# Mutating a minibinder against an archaeal UPF0235 protein

The target is the archaeal UPF0235 protein CXT67_07915: MTAMTDINDVVTQSSSGDVSIAVELQPSSSTMGISGINEWRHRLQVKVTSPALKGAANQDLINLMSDFFGLPNSSVKLDSGAKDRRKRILLSDISLKLVIEKLEQYLANQYGSREGE

The starting design is a minibinder of 65 residues: DLSEEDRQERIQDMYEGAKYYMENGSPETKITATRIASLLEIMSYEQKLAFYPTFEAFVDAVEAQ

Structure prediction before any mutation:
Amino acid sequence: MTAMTDINDVVTQSSSGDVSIAVELQPSSSTMGISGINEWRHRLQVKVTSPALKGAANQDLINLMSDFFGLPNSSVKLDSGAKDRRKRILLSDISLKLVIEKLEQYLANQYGSREGE
Amino acid sequence: DLSEEDRQERIQDMYEGAKYYMENGSPETKITATRIASLLEIMSYEQKLAFYPTFEAFVDAVEAQ
């Protein structure tokens, strides 16, 4: 029925060699963080509290990713989607393997909690 | 101004989302998704692009549930 989205469809190596993450950003949320994967968009679902005004939500996204991956803000850039909730960010100074590992570990912990651990 | 790539991505997004919710939505969501899919089949290229904000509102409503 519903196919599980492969993390490798969400996280890829860009032409520049940086790590690219396809994101679906939800602004004006009551929570802040990575909330899952959108199965049909093949995008990492990210919620931020700032509204989609004058780049505030985009800045929340950059700050959140910087904190999550342990990178300085200068290593996290918005590549596309400034006007769209479907975003693409680029991470420099981090390997594709490490990005995938951190996301898989985080998402597995979420599923473990939901399955009644 | 959207690039041609961005325009094609929006159109693809609507087709994929409608298909997904036709298969995986609540009964009410399936009805709406089916209507969206039917509209997309008769819309012109420019009509599809103009429809995208309405499609996003549908997705927002479903994901808020």
């Amino acid at each position: 029925m519903t196919a599980m989205t492969d993390i490798n469809d969400v996280v890829t190596q860009s032409s520049s060699g940086d790590v690219s993450i396809a994101v679906e950003l939800q602004p004006s949320s009551s929570t802040m963080g990575i909330s899952g994967i959108n199965e049909w968009r093949h995008r990492l679902q990210v919620k931020v509290t700032s509204p989609a005004l004058k780049g505030a939500a985009n800045q929340d996204l950059i700050n959140l990713m910087s904190d999550f991956f342990g990178l300085p803000n200068s290593s996290v850039k918005l590549d596309s989607g400034a006007k769209d909730r479907r975003k693409r960010i680029l991470l420099s100074d981090i390997s594709l393997k490490l990005v995938i590992e951190k996301l898989e570990q985080y998402l597995a912990n979420q599923y473990g909690s939901r399955e009644g651990e | 101004d959207l690039s041609e790539e961005d325009r094609q991505e929006r159109i693809q997004d609507m087709y994929e989302g409608a298909k997904y919710y036709m298969e995986n939505g609540s009964p009410e969501t399936k009805i709406t998704a089916t209507r969206i899919a039917s509209l997309l089949e008769i819309m012109s290229y420019e009509q599809k692009l103009a429809f995208y904000p309405t499609f996003e509102a549908f997705v927002d409503a479903v994901e808020a549930q």

The binder's first and third helices face a site made of target loops (P27, E39, W40, R41, K83, D84, R85) and strands (E24, Q26, N38, Q45, R86). All structures and binding outcomes here are computed predictions, not measurements. Each step mutates the working design, meaning the best binder so far, and is compared with it.

## 1. Positions 21 and 52

The first step combines Y to M at position 21 with Y to F at position 52. Y21, on helix 1, packs against and hydrogen-bonds to target W40; Y52, on helix 3, hydrogen-bonds to target R86. Introducing both gives a large decline in predicted binding. No reliable pose emerges. Losing the hydroxyls may be responsible, but neither mutation can be singled out.

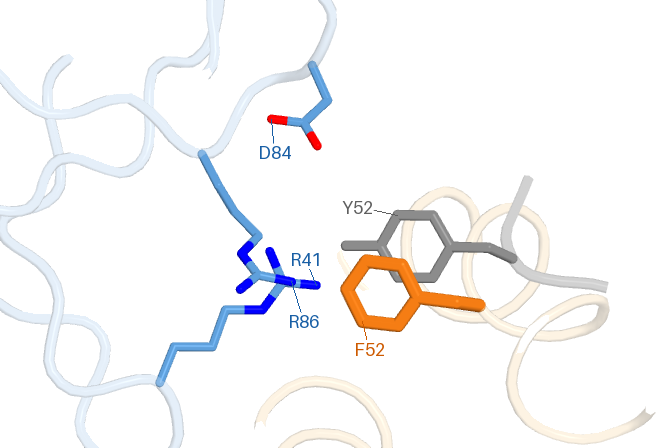
Y to F at position 52 (old side chain gray, new orange), with target R41, D84 and R86 in blue. Each close-up shows one of several predicted models, with close polar atoms joined by dashes; the text counts only contacts that most of the models share.

## 2. Position 10

R to W at position 10 replaces a helix 1 arginine that forms a salt bridge with target D84, close to the like-charged R86. Against the target, the variant is predicted to perform far worse than the working design. Its placement is uncertain, suggesting that the bridge outweighs any repulsion or that tryptophan fits poorly.

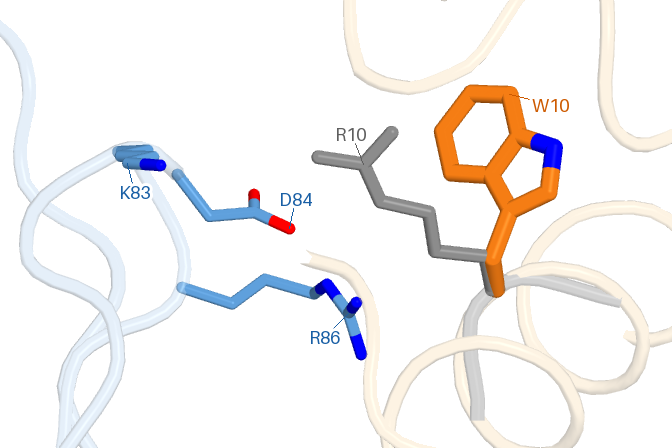
R to W at position 10, overlaid on the earlier pose, with target K83, D84 and R86.

## 3. Position 56

E to R at position 56 alters a helix 3 glutamate that pairs with target R41, rests against R85 and lies near D84. Against the working design, this is predicted to leave a much poorer binder. No dependable complex results, plausibly because a positive charge now faces two target arginines.

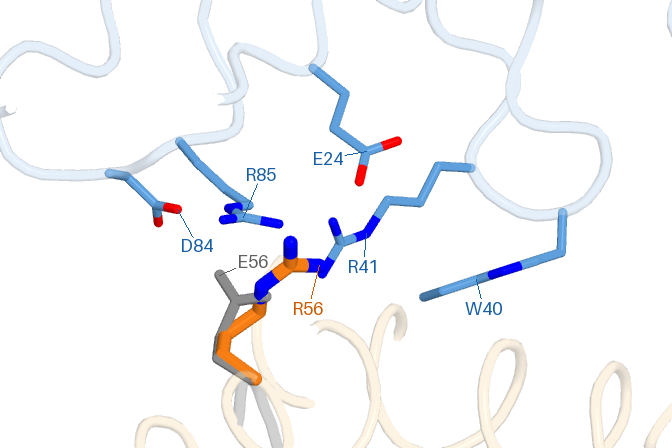
E to R at position 56, overlaid on the earlier pose, with target E24, W40, R41, D84 and R85.

## 4. Position 13

Next comes D to A at position 13, on helix 1, where aspartate packs against target W40 and R41 and forms a salt bridge with the latter. Following the mutation, predicted binding is sharply reduced. The pose is unresolved, probably because alanine cannot supply the charge pairing.

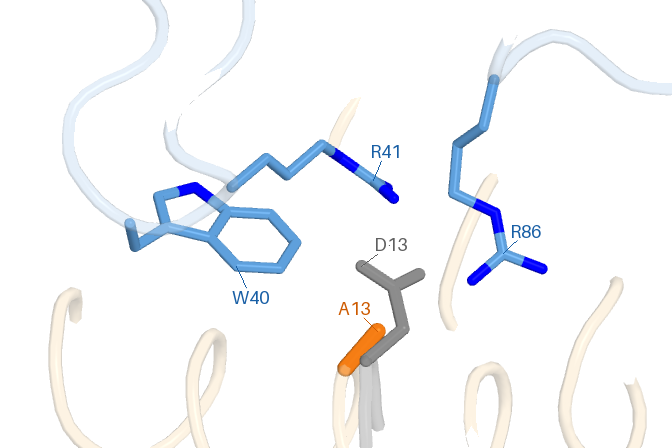
D to A at position 13, with target W40, R41 and R86.

## 5. Position 13

D to E at position 13 lengthens the acid beside target W40 and R41 by one methylene. The variant's modelled grip is looser than the working design's, though the loss is smaller than with alanine. Again there is no reliable pose. Charge seems to help, but reach apparently matters too.

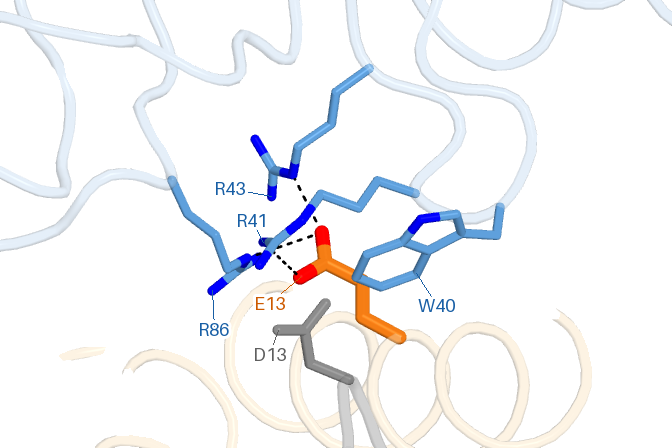
D to E at position 13, with target W40, R41, R43 and R86.

## 6. Position 20

Y to K at position 20 replaces a helix 1 ring lying against target E39 and W40. Introducing lysine brings a steep decline in predicted binding. The binder cannot be placed with confidence. Any attraction to target E39 seems insufficient to replace the aromatic packing.

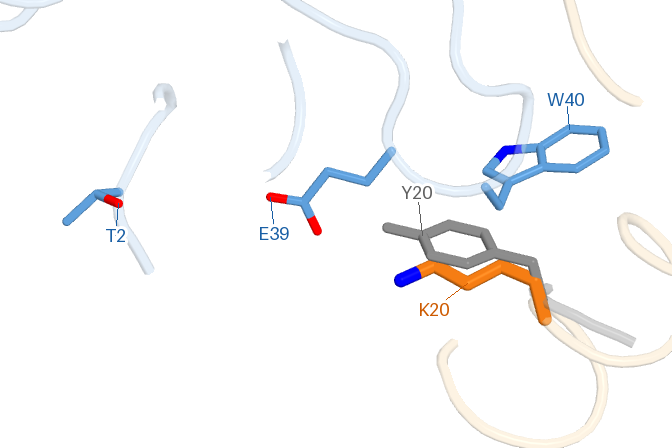
Y to K at position 20, with target T2, E39 and W40.

## 7. Position 20

Y to W at position 20 enlarges the ring that meets target E39 and W40. The variant is predicted to perform about on par with the working design. Tryptophan covers the same residues, suggesting that either aromatic face serves. Tyrosine stays.

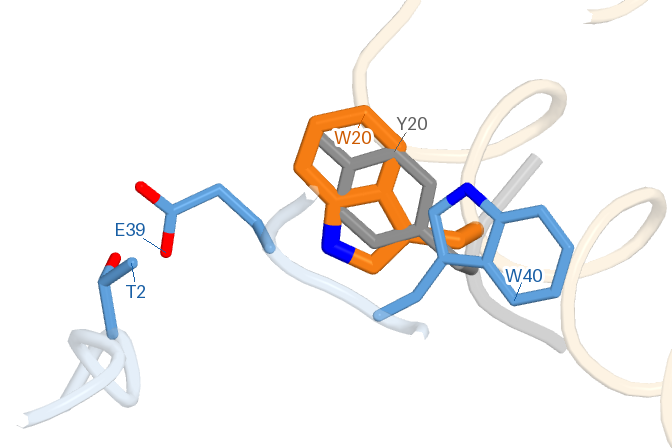
Y to W at position 20, with target T2, E39 and W40.

## 8. Positions 1 and 52

This step pairs D to E at position 1 with Y to H at position 52. D1, in a loop, grazes target K83, while Y52 hydrogen-bonds to target R86. Against the working design, the pair is predicted to leave a poorer binder. Both contacts survive, so they do not explain the loss, and neither mutation is isolated.

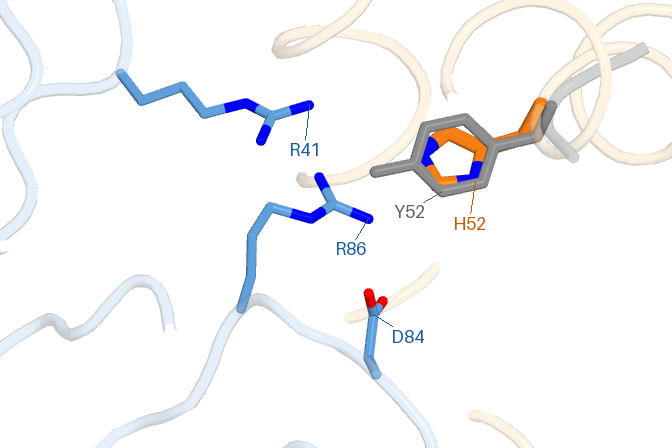
Y to H at position 52, with target R41, D84 and R86.

## 9. Position 60

D to W at position 60 replaces a helix 3 aspartate that forms a salt bridge with target R85. Following the mutation, predicted binding is enhanced. W60 lies against target Q26, P27 and R85, and binder D13 gains packing with target R86. Covering this patch with a broad ring is probably worth more than the charge pair. W60 enters the working design.

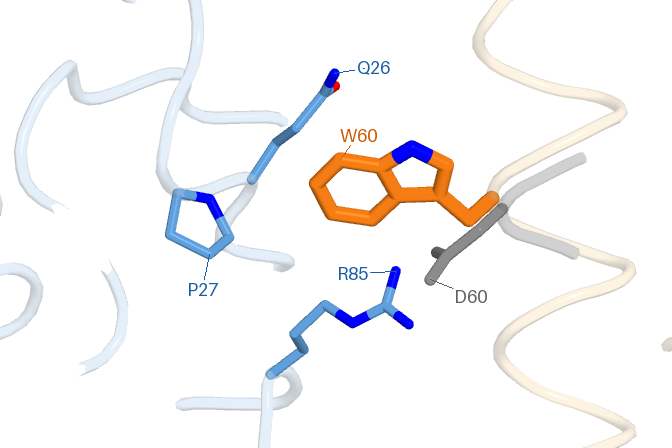
D to W at position 60, with target Q26, P27 and R85.

## 10. Position 56

E to A at position 56 truncates a glutamate that now forms salt bridges with both target R41 and R85. The variant's computed grip is far looser than before. No trustworthy pose is found. As alanine adds neither bulk nor positive charge, the acid itself appears necessary.

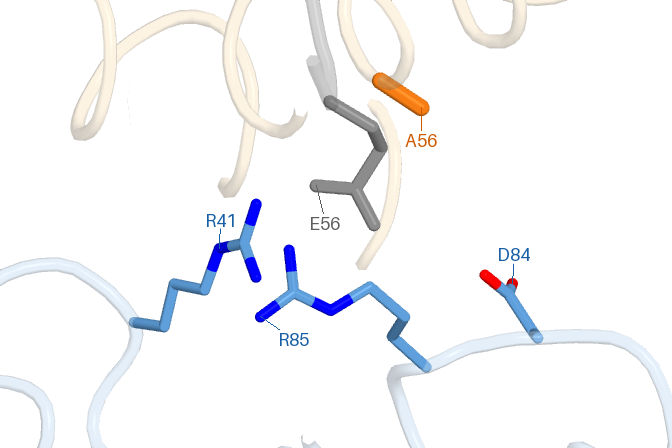
E to A at position 56, with target R41, D84 and R85.

## 11. Positions 16 and 63

E to L at position 16 accompanies E to Q at position 63. E16, on helix 1, brushes target W40; E63, on helix 3, hydrogen-bonds to target N38 and Q45 near the like-charged E24. Introducing both gives an improvement in predicted binding.

L16 still only brushes target W40, Q63 hydrogen-bonds to target E24, and binder Y52 gains a hydrogen bond to target R41. Reduced repulsion or leucine's hydrophobic, helix-favoring character could contribute, but this step cannot separate them. Both mutations are carried forward.

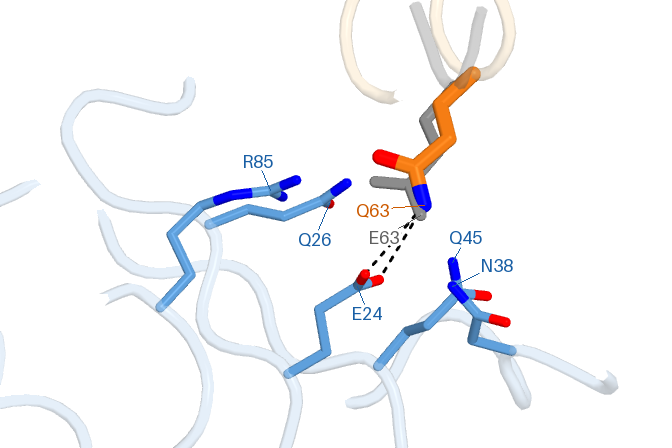
E to Q at position 63, with target E24, Q26, N38, Q45 and R85.

## 12. Position 9

E to S at position 9 shortens a helix 1 residue that originally formed a salt bridge with target R86 but now scarcely meets it. Against the target, the variant is predicted to perform better than the working design. S9 hydrogen-bonds to target R86, including through the backbone, so a small polar residue may let the arginine settle closer. S9 is kept.

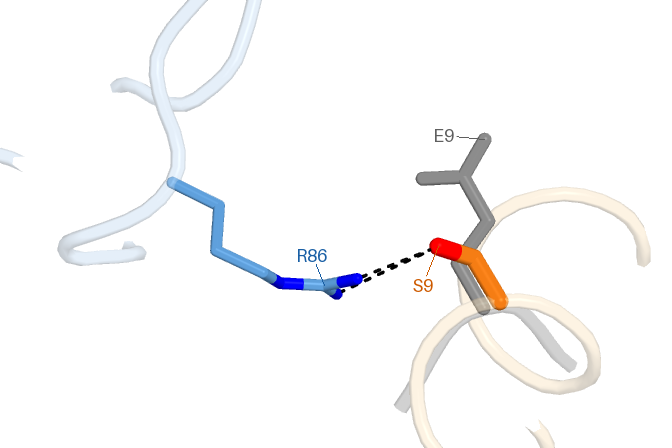
E to S at position 9, with target R86.

## 13. Position 56

E to W at position 56 substitutes a large ring for the acid bridging target R41 and R85. Against the working design, this is expected to leave a far poorer binder. The pose changes, with W56 lying against target N38, W40 and Q45. That packing apparently cannot replace the salt bridges.

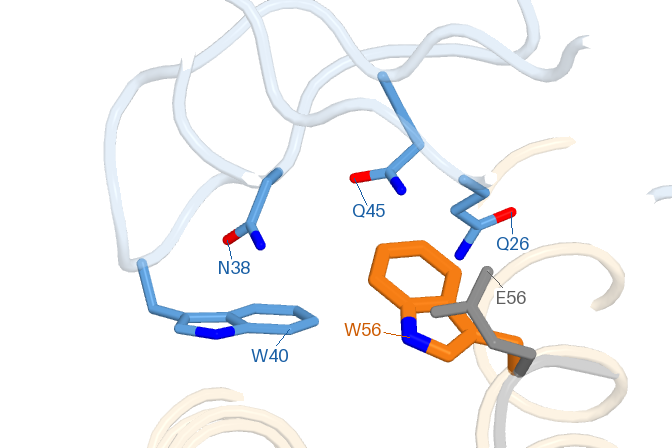
E to W at position 56, with the old binder overlaid on the new pose beside target Q26, N38, W40 and Q45.

## 14. Position 60

W to D at position 60 restores the starting residue in place of the ring covering target Q26, P27 and R85. Following the reversal, predicted binding is reduced. The salt bridge to target R85 returns, supporting the inference that packing is more valuable here. W60 stays.

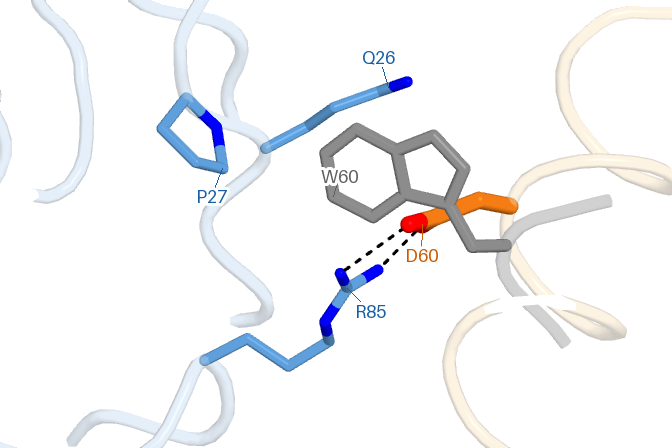
W to D at position 60, with target Q26, P27 and R85.

## 15. Position 63

Q to E at position 63 returns a charge where glutamine hydrogen-bonds to target E24 and R85. The modelled grip is neither appreciably tighter nor looser. E63 hydrogen-bonds to target N38 and Q45 and forms a salt bridge with R85, perhaps offsetting repulsion from E24. This hints that L16 contributed to the gain in step 11, although its slight contact does not explain how. Q63 stays.

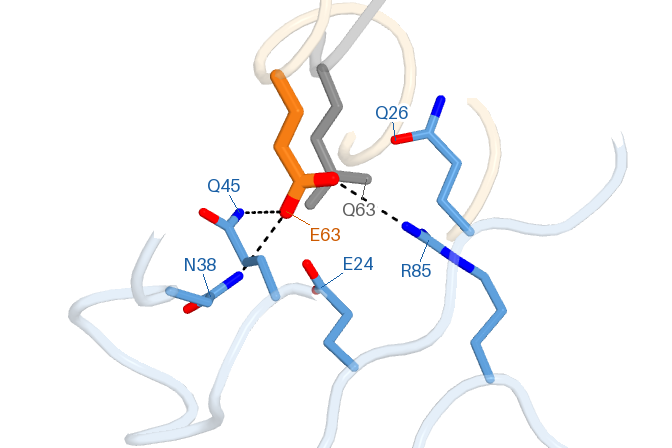
Q to E at position 63, with target E24, Q26, N38, Q45 and R85.

## 16. Positions 20 and 55

Y to K at position 20 is combined with F to T at position 55, on helix 3. Both rings rest against target W40, and Y20 also meets target E39. Introducing the pair produces a large decline in predicted binding. No reliable pose remains, plausibly through lost aromatic packing. Lysine alone is already damaging in step 6, so threonine's share is unknown.

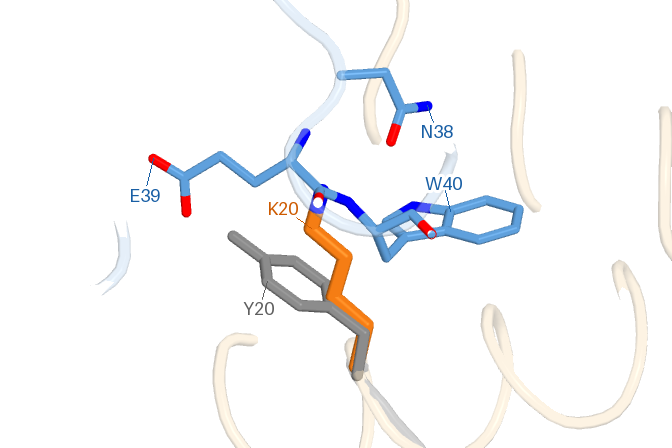
Y to K at position 20, overlaid on the earlier pose, with target N38, E39 and W40.

## 17. Positions 56 and 65

E to Y at position 56 comes with Q to A at position 65. E56 bridges target R41 and R85, whereas Q65, in a binder loop, makes no lasting target contact. The variant is predicted to perform far worse than the working design.

Y56 packs against both arginines and hydrogen-bonds to the backbone of target L25. Binder W60 shifts from target R85 to E24 and L25, and binder D13 gains packing with target R41. Binder Y20 loses its packing with target E39, and Q63 its hydrogen bond to target E24. The missing acid is the likeliest cause, given the other mutations at position 56, though A65 is not tested alone.

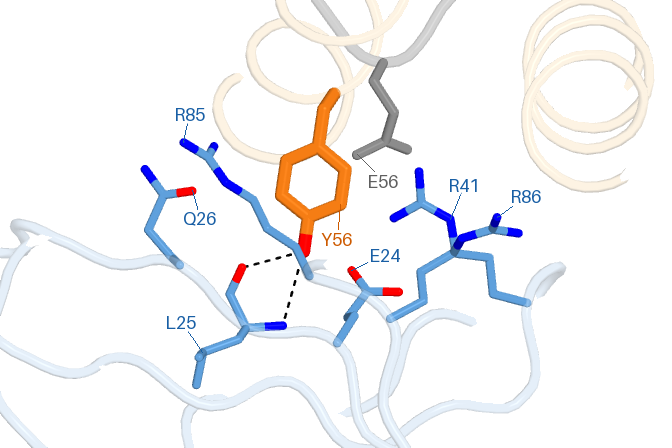
E to Y at position 56, with target E24, L25, Q26, R41, R85 and R86.

## The resulting design and what the target wants

The best design overall comes from step 12: DLSEEDRQSRIQDMYLGAKYYMENGSPETKITATRIASLLEIMSYEQKLAFYPTFEAFVWAVQAQ

It carries S9, L16, W60 and Q63, and is predicted to bind far better than the starting design, with a confidently modelled interface.

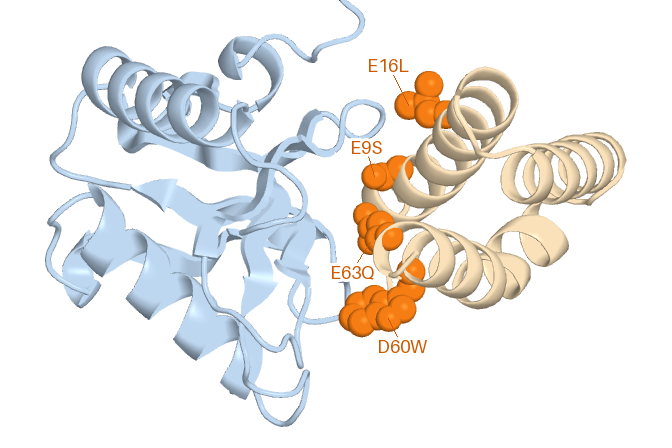
The final complex, with the target pale blue, the binder pale orange and side chains that differ from the start as orange spheres.

The predictions favor charge pairing at binder positions 10, 13 and 56: arginine facing target D84, a short aspartate facing R41, and glutamate bridging R41 and R85. They also favor an aromatic residue, tyrosine or tryptophan, at position 20 against target E39 and W40. Binder Y21, F55 and V59 complete the packing around target W40, and Y52 hydrogen-bonds to target R86, although none of these four is tested alone.

Elsewhere, uncharged residues are predicted to outperform acids: tryptophan at position 60 over target Q26, P27 and R85, and serine at position 9 beside target R86. Position 63 accepts glutamine or glutamate, while support for leucine at position 16 is indirect. The predictions argue against replacing the acid at position 56, shortening or lengthening the one at position 13, and placing tryptophan at position 10 or lysine at position 20.